# Mutations in a minibinder against an HU family DNA-binding protein

A phenylalanine on a β-strand marked the binding site on the HU family DNA-binding protein of Acidithiobacillus ferridurans. Two more phenylalanines and the aliphatic side chains of nearby helices joined it in a hydrophobic surface, bordered by lysines and arginines.

Target sequence: MNKQELISIITKTTNLSTANADAAVRALTEVISTALTNGDTVTISGFGTFATNERAARTGRNPATGESIEIPAKKAISFKPSKTLREAINT

The starting binder had 63 residues and three helices: SAYEAQKILLILFILAIIIAMEAGDKESVRDNAEKMQEDLKNASPKIQEYVREVVRVVERYLQ

Computed backbone of the complex, before any changes:
């Protein structure tokens, strides 16, 4: 349900049919996800980069008990806009 | 145009959010939604409406 709602927002911005927007989003997310899983980044020149970044291992706290726990290193999924795109949105 | 660039940036963040949701990575979903809001905070009113719609979906997902 959440994915379909996000696709609907994309449909509104592009004037694509819902079916075409859904197909495009599924294809793009699949290709990008596969690349990230393989340890690659996806860079779109002039727009930005999809990457996984390491979140360092750290010590946290168990909220139920207050005891220290280890929080393992984790890969974070992110999109980082290029400088070109960041400038374009403001002019 | 600035408006078209704002639309592109919105869509790219939505893709990152979808990918993070499919991975079950709630922290990345939150982080990308926060970056989207910050980067588009001065966008046109129509883009701001879309940003709010995305945020509502993200908040429901994170409950």
């Amino acid at each position: 349900m959440n994915k379909q709602e996000l696709i609907s927002i994309i449909t509104k911005t592009t004037n694509l049919s819902t079916a075409n927007a859904d197909a495009a989003v599924r294809a793009l997310t699949e290709v990008i996800s596969t690349a990230l899983t393989n340890g690659d980044t996806v860079t779109i020149s002039g727009f930005g980069t999809f990457a996984t970044n390491e979140r360092a291992a750290r010590t946290g706290r168990n909220p139920a008990t207050g005891e220290s726990i280890e929080i393992p290193a984790k890969k974070a999924i992110s999109f980082k806009p290029s400088k070109t795109l960041r400038e374009a949105i403001n002019t | 145009s600035a408006y078209e660039a704002q639309k592109i940036l919105l869509i790219l963040f939505i893709l990152a959010i979808i990918i993070a949701m499919e991975a079950g990575d709630k922290e990345s979903v939150r982080d990308n939604a926060e970056k989207m809001q910050e980067d588009l905070k001065n966008a046109s009113p129509k883009i701001q409406e879309y940003v709010r719609e995305v945020v509502r979906v993200v908040e429901r997902y994170l409950q």

That phenylalanine, target F50, lay against binder helix 1. Helix 2 ran along the target's strands, and helix 3 met its N-terminal helix. Each variant was made from the running best, initially the starting design, and all mutations were in the binder. Structures and outcomes alike were computed, and none was measured in an experiment.

## E53V

For the E53V variant, predicted affinity fell far below that of the running best. On helix 3, E53 had rested against target I9 and formed a salt bridge with target K12. The variant could not be placed reliably, so its contacts were unknown. Short, β-branched valine may have suited neither the helix nor the distance to the target.

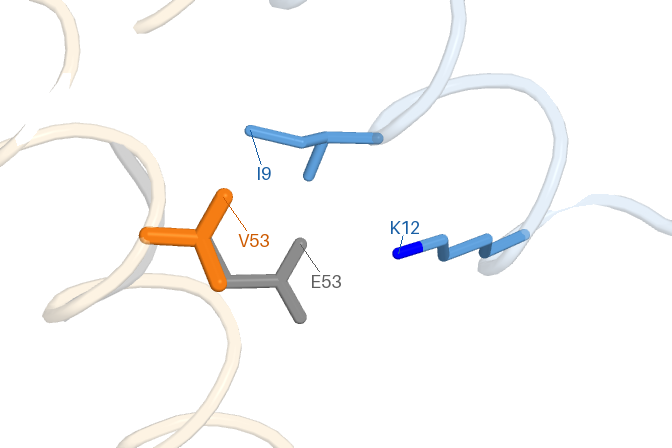
E53V is laid onto the earlier design's pose beside target I9 and K12, with the old side chain gray, the new one orange and target residues blue. These views use one predicted model apiece and draw its polar contacts as dashes; only those that persist from model to model count as bonds in the text.

## E53K

With E53K, modelled association was disfavored relative to the running best. The lysine lost the contact with target I9 and put a positive charge near target K12, where the salt bridge had been. Both lost packing and repulsion may have contributed.

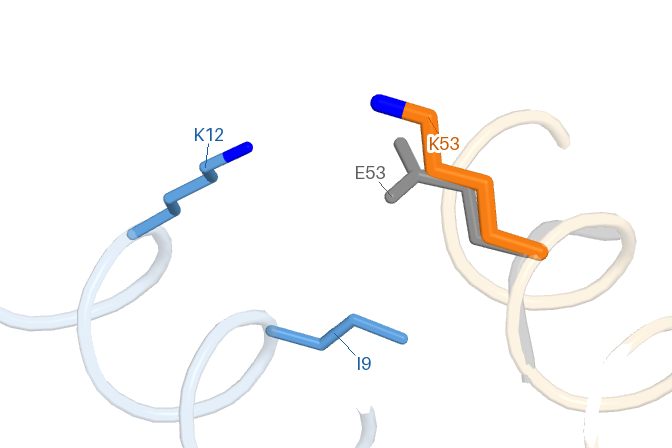
E53K is shown with target I9 and K12.

## E53Q

Modelling suggested that the binder retained its affinity upon E53Q. Glutamine, neutral but as long as glutamate, stayed against target I9 without the salt bridge to target K12, and binder L9 gained a contact with target F79. Reach therefore seemed more important here than negative charge. Like any tie, this left the running best unchanged.

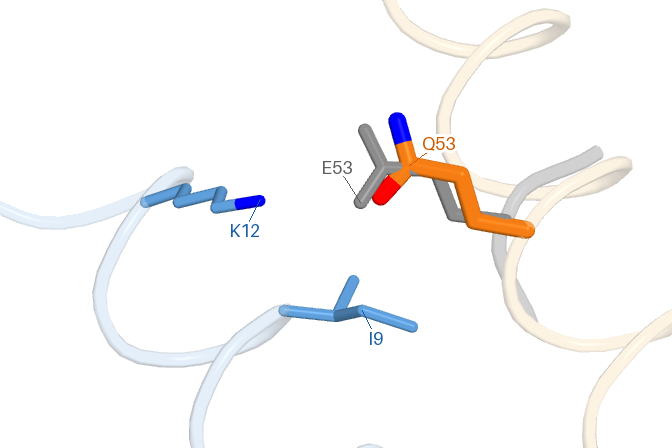
E53Q appears beside target I9 and K12.

## D31E

The D31E variant was predicted to match the running best. Both acids formed a salt bridge from helix 2 to target R55, whose long, flexible side chain probably accommodated the extra methylene.

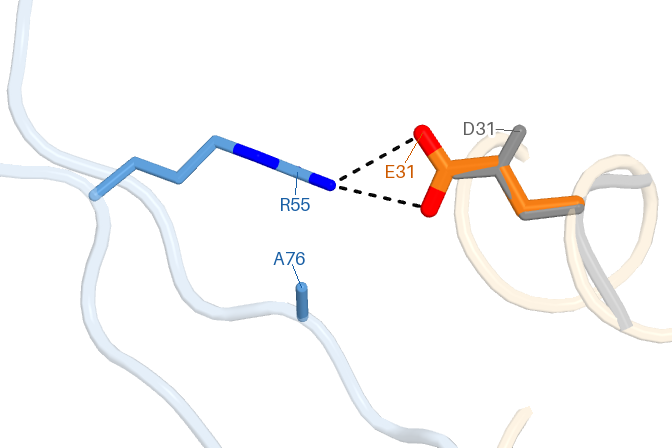
D31E is shown with target R55 and A76.

## V57R

For the V57R variant, computed affinity stayed level. The valine on helix 3 had touched target N2, E5 and L6. Arginine kept the latter two and added a salt bridge with target E5. The new ion pair may have only offset the lost contact and the cost of ordering a long side chain.

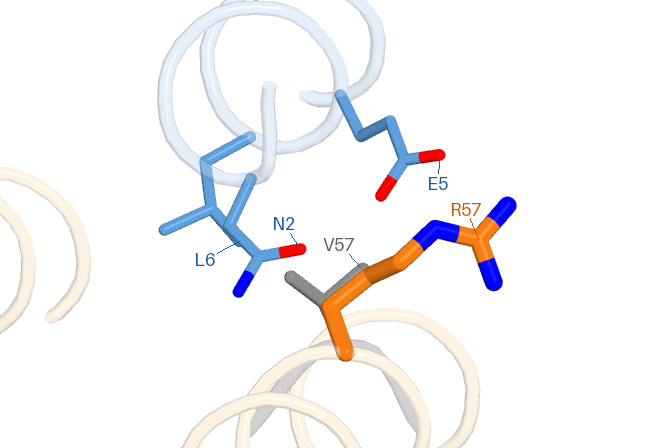
V57R appears with target N2, E5 and L6.

## E53N

For the binder carrying E53N, predicted association was less favorable than for the running best. Asparagine still touched target I9 but made no salt bridge with target K12. Glutamine had lost that bridge harmlessly, so asparagine's shorter reach or lower helix propensity was the likelier cause.

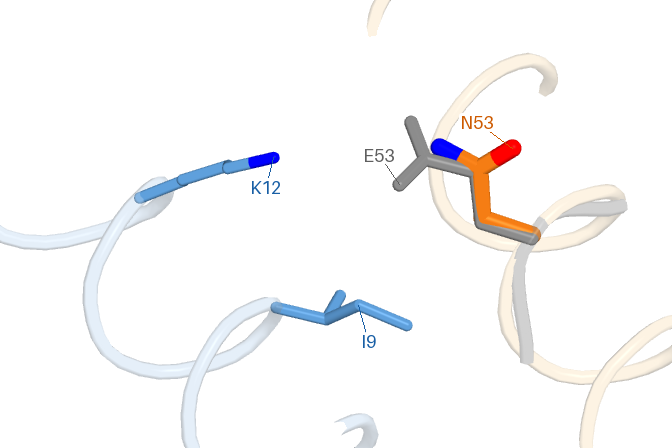
E53N is drawn beside target I9 and K12.

## L10F and Y61F

Upon L10F and Y61F together, the binder kept its modelled affinity. On helix 1, L10 had only grazed target T13, whereas F10 lay against target I9 and T13. Binder I14 lost its own contact with target I9, suggesting that packing had merely been traded. On helix 3, residue 61 met target N2 with or without its hydroxyl.

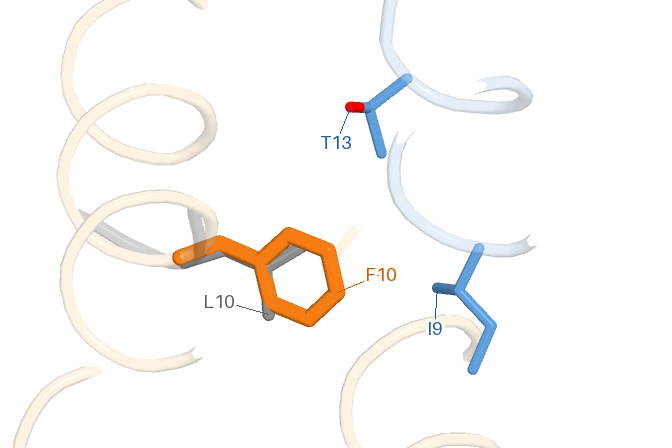
L10F is shown with target I9 and T13.

## K35S and D39E

The pair K35S and D39E, both on helix 2, was predicted to outperform the running best. K35 had brushed target S78, and serine made no lasting contact. E39 kept the salt bridge to target R86 and added packing against target P81 and R86. Glutamate's reach may have helped, as may removing a lysine near a basic surface, but neither mutation was tested alone. Both were carried forward.

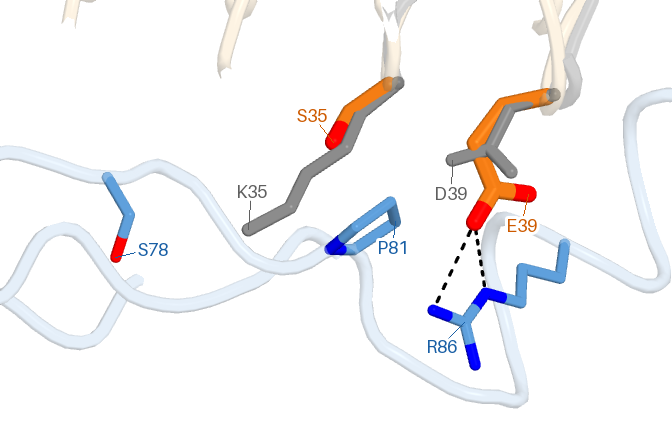
D39E and K35S appear with target S78, P81 and R86.

## E39Y

For the E39Y variant, predicted affinity was level with the new running best. Tyrosine kept the packing against target P81 and R86 but gave up the salt bridge. Elsewhere, binder L9 reached target F79, binder E27 paired with target K74, and binder F13 left target P81. The charge at position 39 thus appeared replaceable, though E39 stayed.

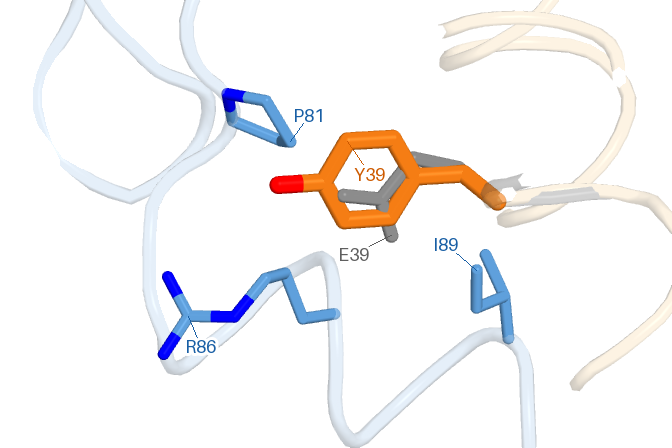
E39Y is shown with target P81, R86 and I89.

## A16F

With A16F, computed association was strongly disfavored. The alanine's methyl group on helix 1 had sat directly against target F50, and the variant gave no dependable bound structure. There was probably no room for a phenyl ring where the two proteins came so close.

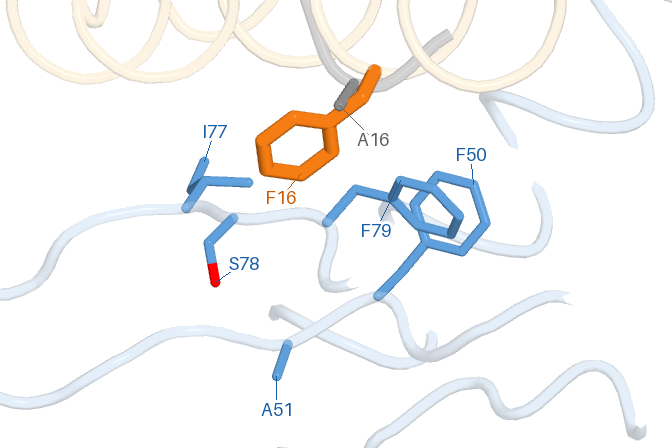
A16F is drawn among target F50, A51, I77, S78 and F79.

## L15P and E22D

Modelling suggested that the binder lost affinity upon L15P and E22D, both in helix 1. L15 had contacted target V25, L28 and F50, of which proline kept only L28. D22 preserved the packing and salt bridge with target K3. Binder I11, L12 and S28 also lost packing against target I10, F50 and I77, respectively. Helix distortion by proline was a plausible cause, although the mutations were not separated.

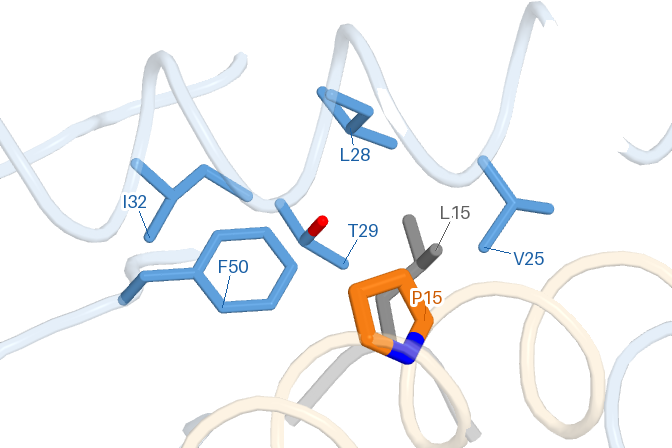
L15P appears with target V25, L28, T29, I32 and F50.

## I19F

The I19F variant was predicted to fall far short of the running best. The isoleucine on helix 1 had fitted among target T29, I32 and I77, and no trustworthy placement emerged with phenylalanine. The space between the target's helix and strand may have been too narrow for a rigid ring.

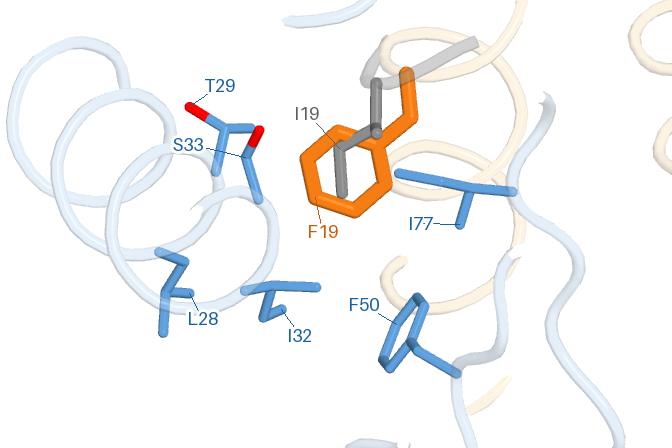
I19F is shown amid target residues including T29, I32, F50 and I77.

## I18G

For the I18G variant, expected affinity dropped sharply. I18 on helix 1 had nestled against target K3, L6 and T29, while glycine scarcely reached L6. Binder L15 also lost target V25, and binder V54 lost target L6. Removing the side chain probably left a cavity and loosened the helix.

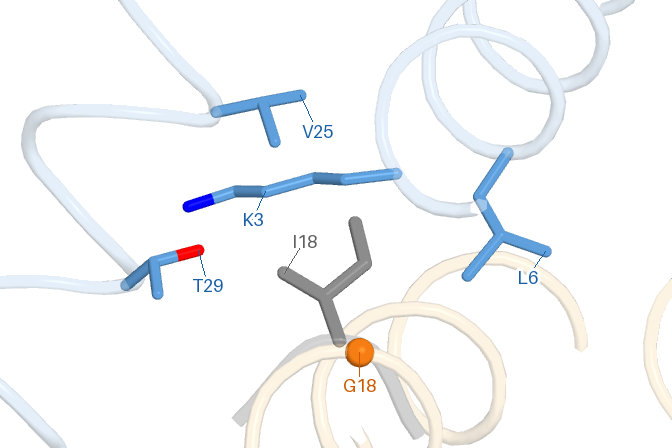
I18G appears with target K3, L6, V25 and T29.

## A2S

For the binder carrying A2S, predicted association was favored over the running best. At the start of helix 1, alanine had touched target I89 and T91, whereas serine touched only I89 in this model. The contacts did not explain the gain, though a small polar residue may suit an exposed helix start. A2S was carried forward.

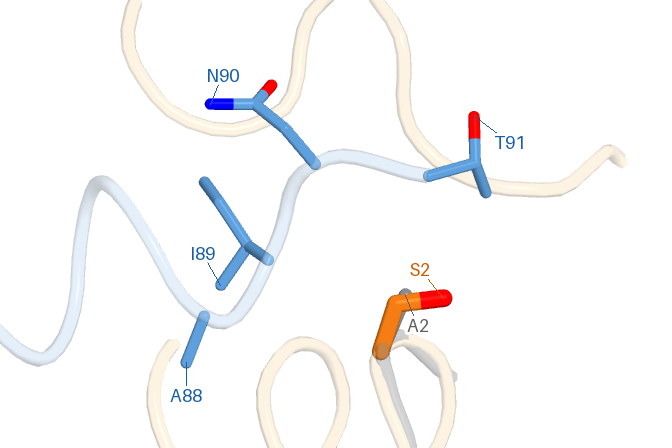
A2S is shown with target A88, I89, N90 and T91.

## K7E and L10A

Upon K7E and L10A in helix 1, the binder lost modelled affinity. K7 had donated a hydrogen bond to the backbone of target T13. Glutamate, which cannot normally donate one, kept only the packing there. Alanine gave up L10's marginal contact with the same threonine. Either mutation could have been responsible.

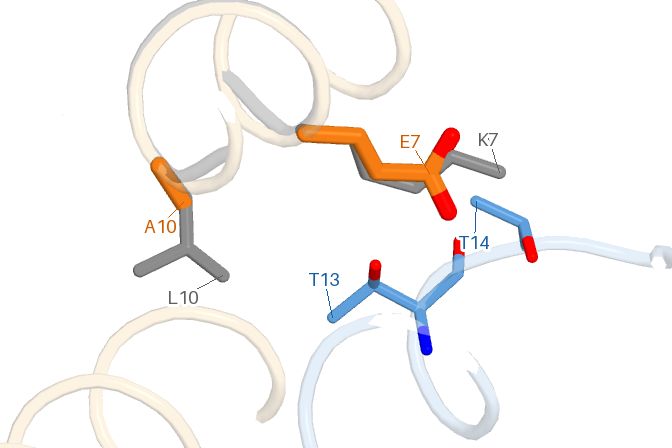
K7E and L10A appear beside target T13 and T14.

## Y50R

The Y50R variant surpassed the running best in the predictions and was carried forward. The tyrosine on helix 3 had lain against target I9, K12 and T13, with a hydrogen bond to the K12 backbone. Arginine kept only the packing against target I9 and K12, and brought its positive charge near that lysine. Binder K7 lost its hydrogen bond to target T13, and binder I14 and E22 lost packing against target L6 and K3, respectively. These contacts did not account for the improvement.

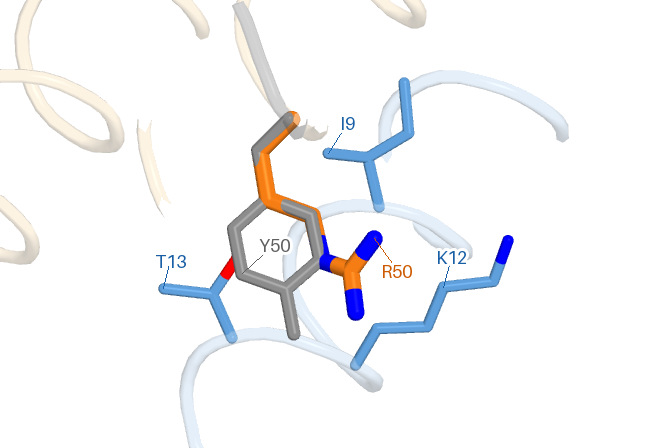
Y50R is drawn with target I9, K12 and T13.

## L15Y

For the L15Y variant, computed affinity fell steeply. Tyrosine kept leucine's contacts with target V25, L28 and F50 and added target I10 and T29, while binder I11 lost target I10. Despite touching more, a bulky ring with a hydroxyl probably fitted this hydrophobic pocket poorly. Together with the proline variant, this suggested a preference for leucine's shape.

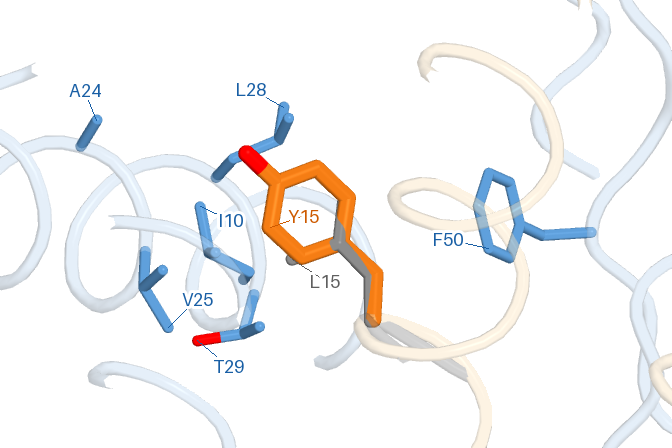
L15Y appears among target I10, A24, V25, L28, T29 and F50.

## S2Y

With S2Y, modelled association was disfavored relative to the running best. In that design, serine touched both target I89 and T91, while tyrosine reached only T91. Alanine and serine had both kept target I89, so a small residue seemed to sit better against the target's C-terminal end.

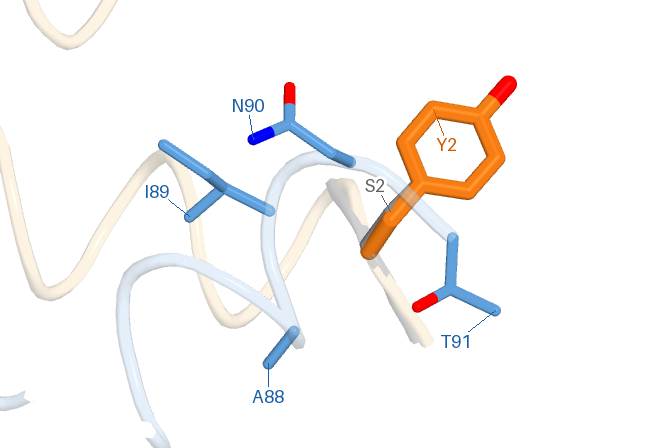
S2Y is shown with target A88, I89, N90 and T91.

## E22R and N32P

Modelling suggested that affinity was retained upon E22R and N32P. On helix 1, residue 22 exchanged its salt bridge with target K3 for one with target E30. On helix 2, proline lost asparagine's hydrogen bonds to the backbone of target I77 and F79, and only skimmed I77.

Binder L9, I19 and A20 gained contacts with target F79, F50 and I77, respectively, while binder I11 lost target I10 and binder E27 lost its packing and salt bridge with target R55. Gains may have balanced losses, and neither mutation was kept.

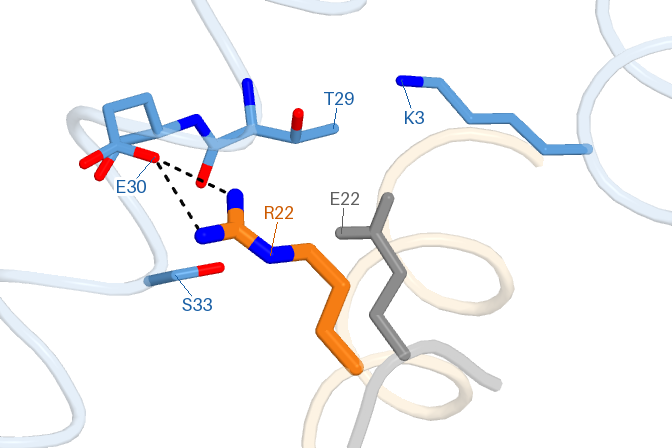
E22R appears with target K3, T29, E30 and S33.

## A2S, K35S, D39E and Y50R together

The best design overall carried A2S, K35S, D39E and Y50R. It was predicted to bind far better than the starting design, with a confidently modelled interface.

Final sequence: SSYEAQKILLILFILAIIIAMEAGDKESVRDNAESMQEELKNASPKIQERVREVVRVVERYLQ

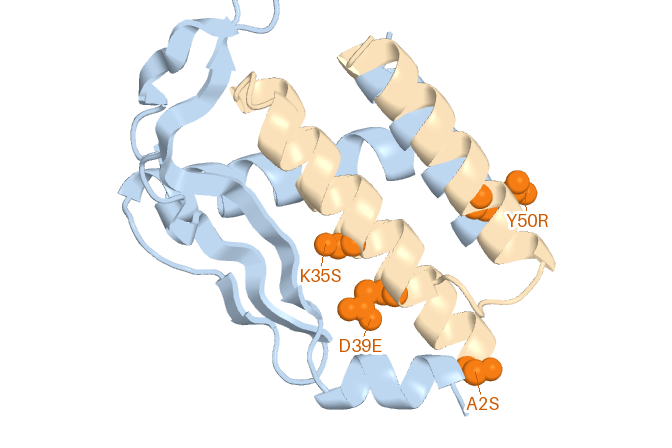
The whole final complex is shown with the target pale blue, the binder pale orange and the side chains that differ from the start as orange spheres.

## What this target wanted from a binder

The predictions favored a closely fitted hydrophobic face on binder helix 1: leucine at 15 against target V25, L28 and F50, alanine at 16 against target F50, and isoleucines at 18 and 19 around target T29. Binder I8, L9, L12 and F13 extended this face but were never varied.

The predicted gains came around that core. They favored a small serine at binder position 2, arginine over tyrosine at 50, and serine at 35 together with glutamate at 39, where tyrosine also packed against target P81 and R86. Position 53 did best with glutamate or glutamine, and either acid served at 31. Individual salt bridges were a poor guide, since some were added or removed without changing predicted affinity.

The predictions argued most strongly against aromatic rings at binder positions 15, 16 and 19, glycine at 18 and valine at 53. They also disfavored lysine or asparagine at 53, tyrosine at 2, and the pairs L15P with E22D and K7E with L10A.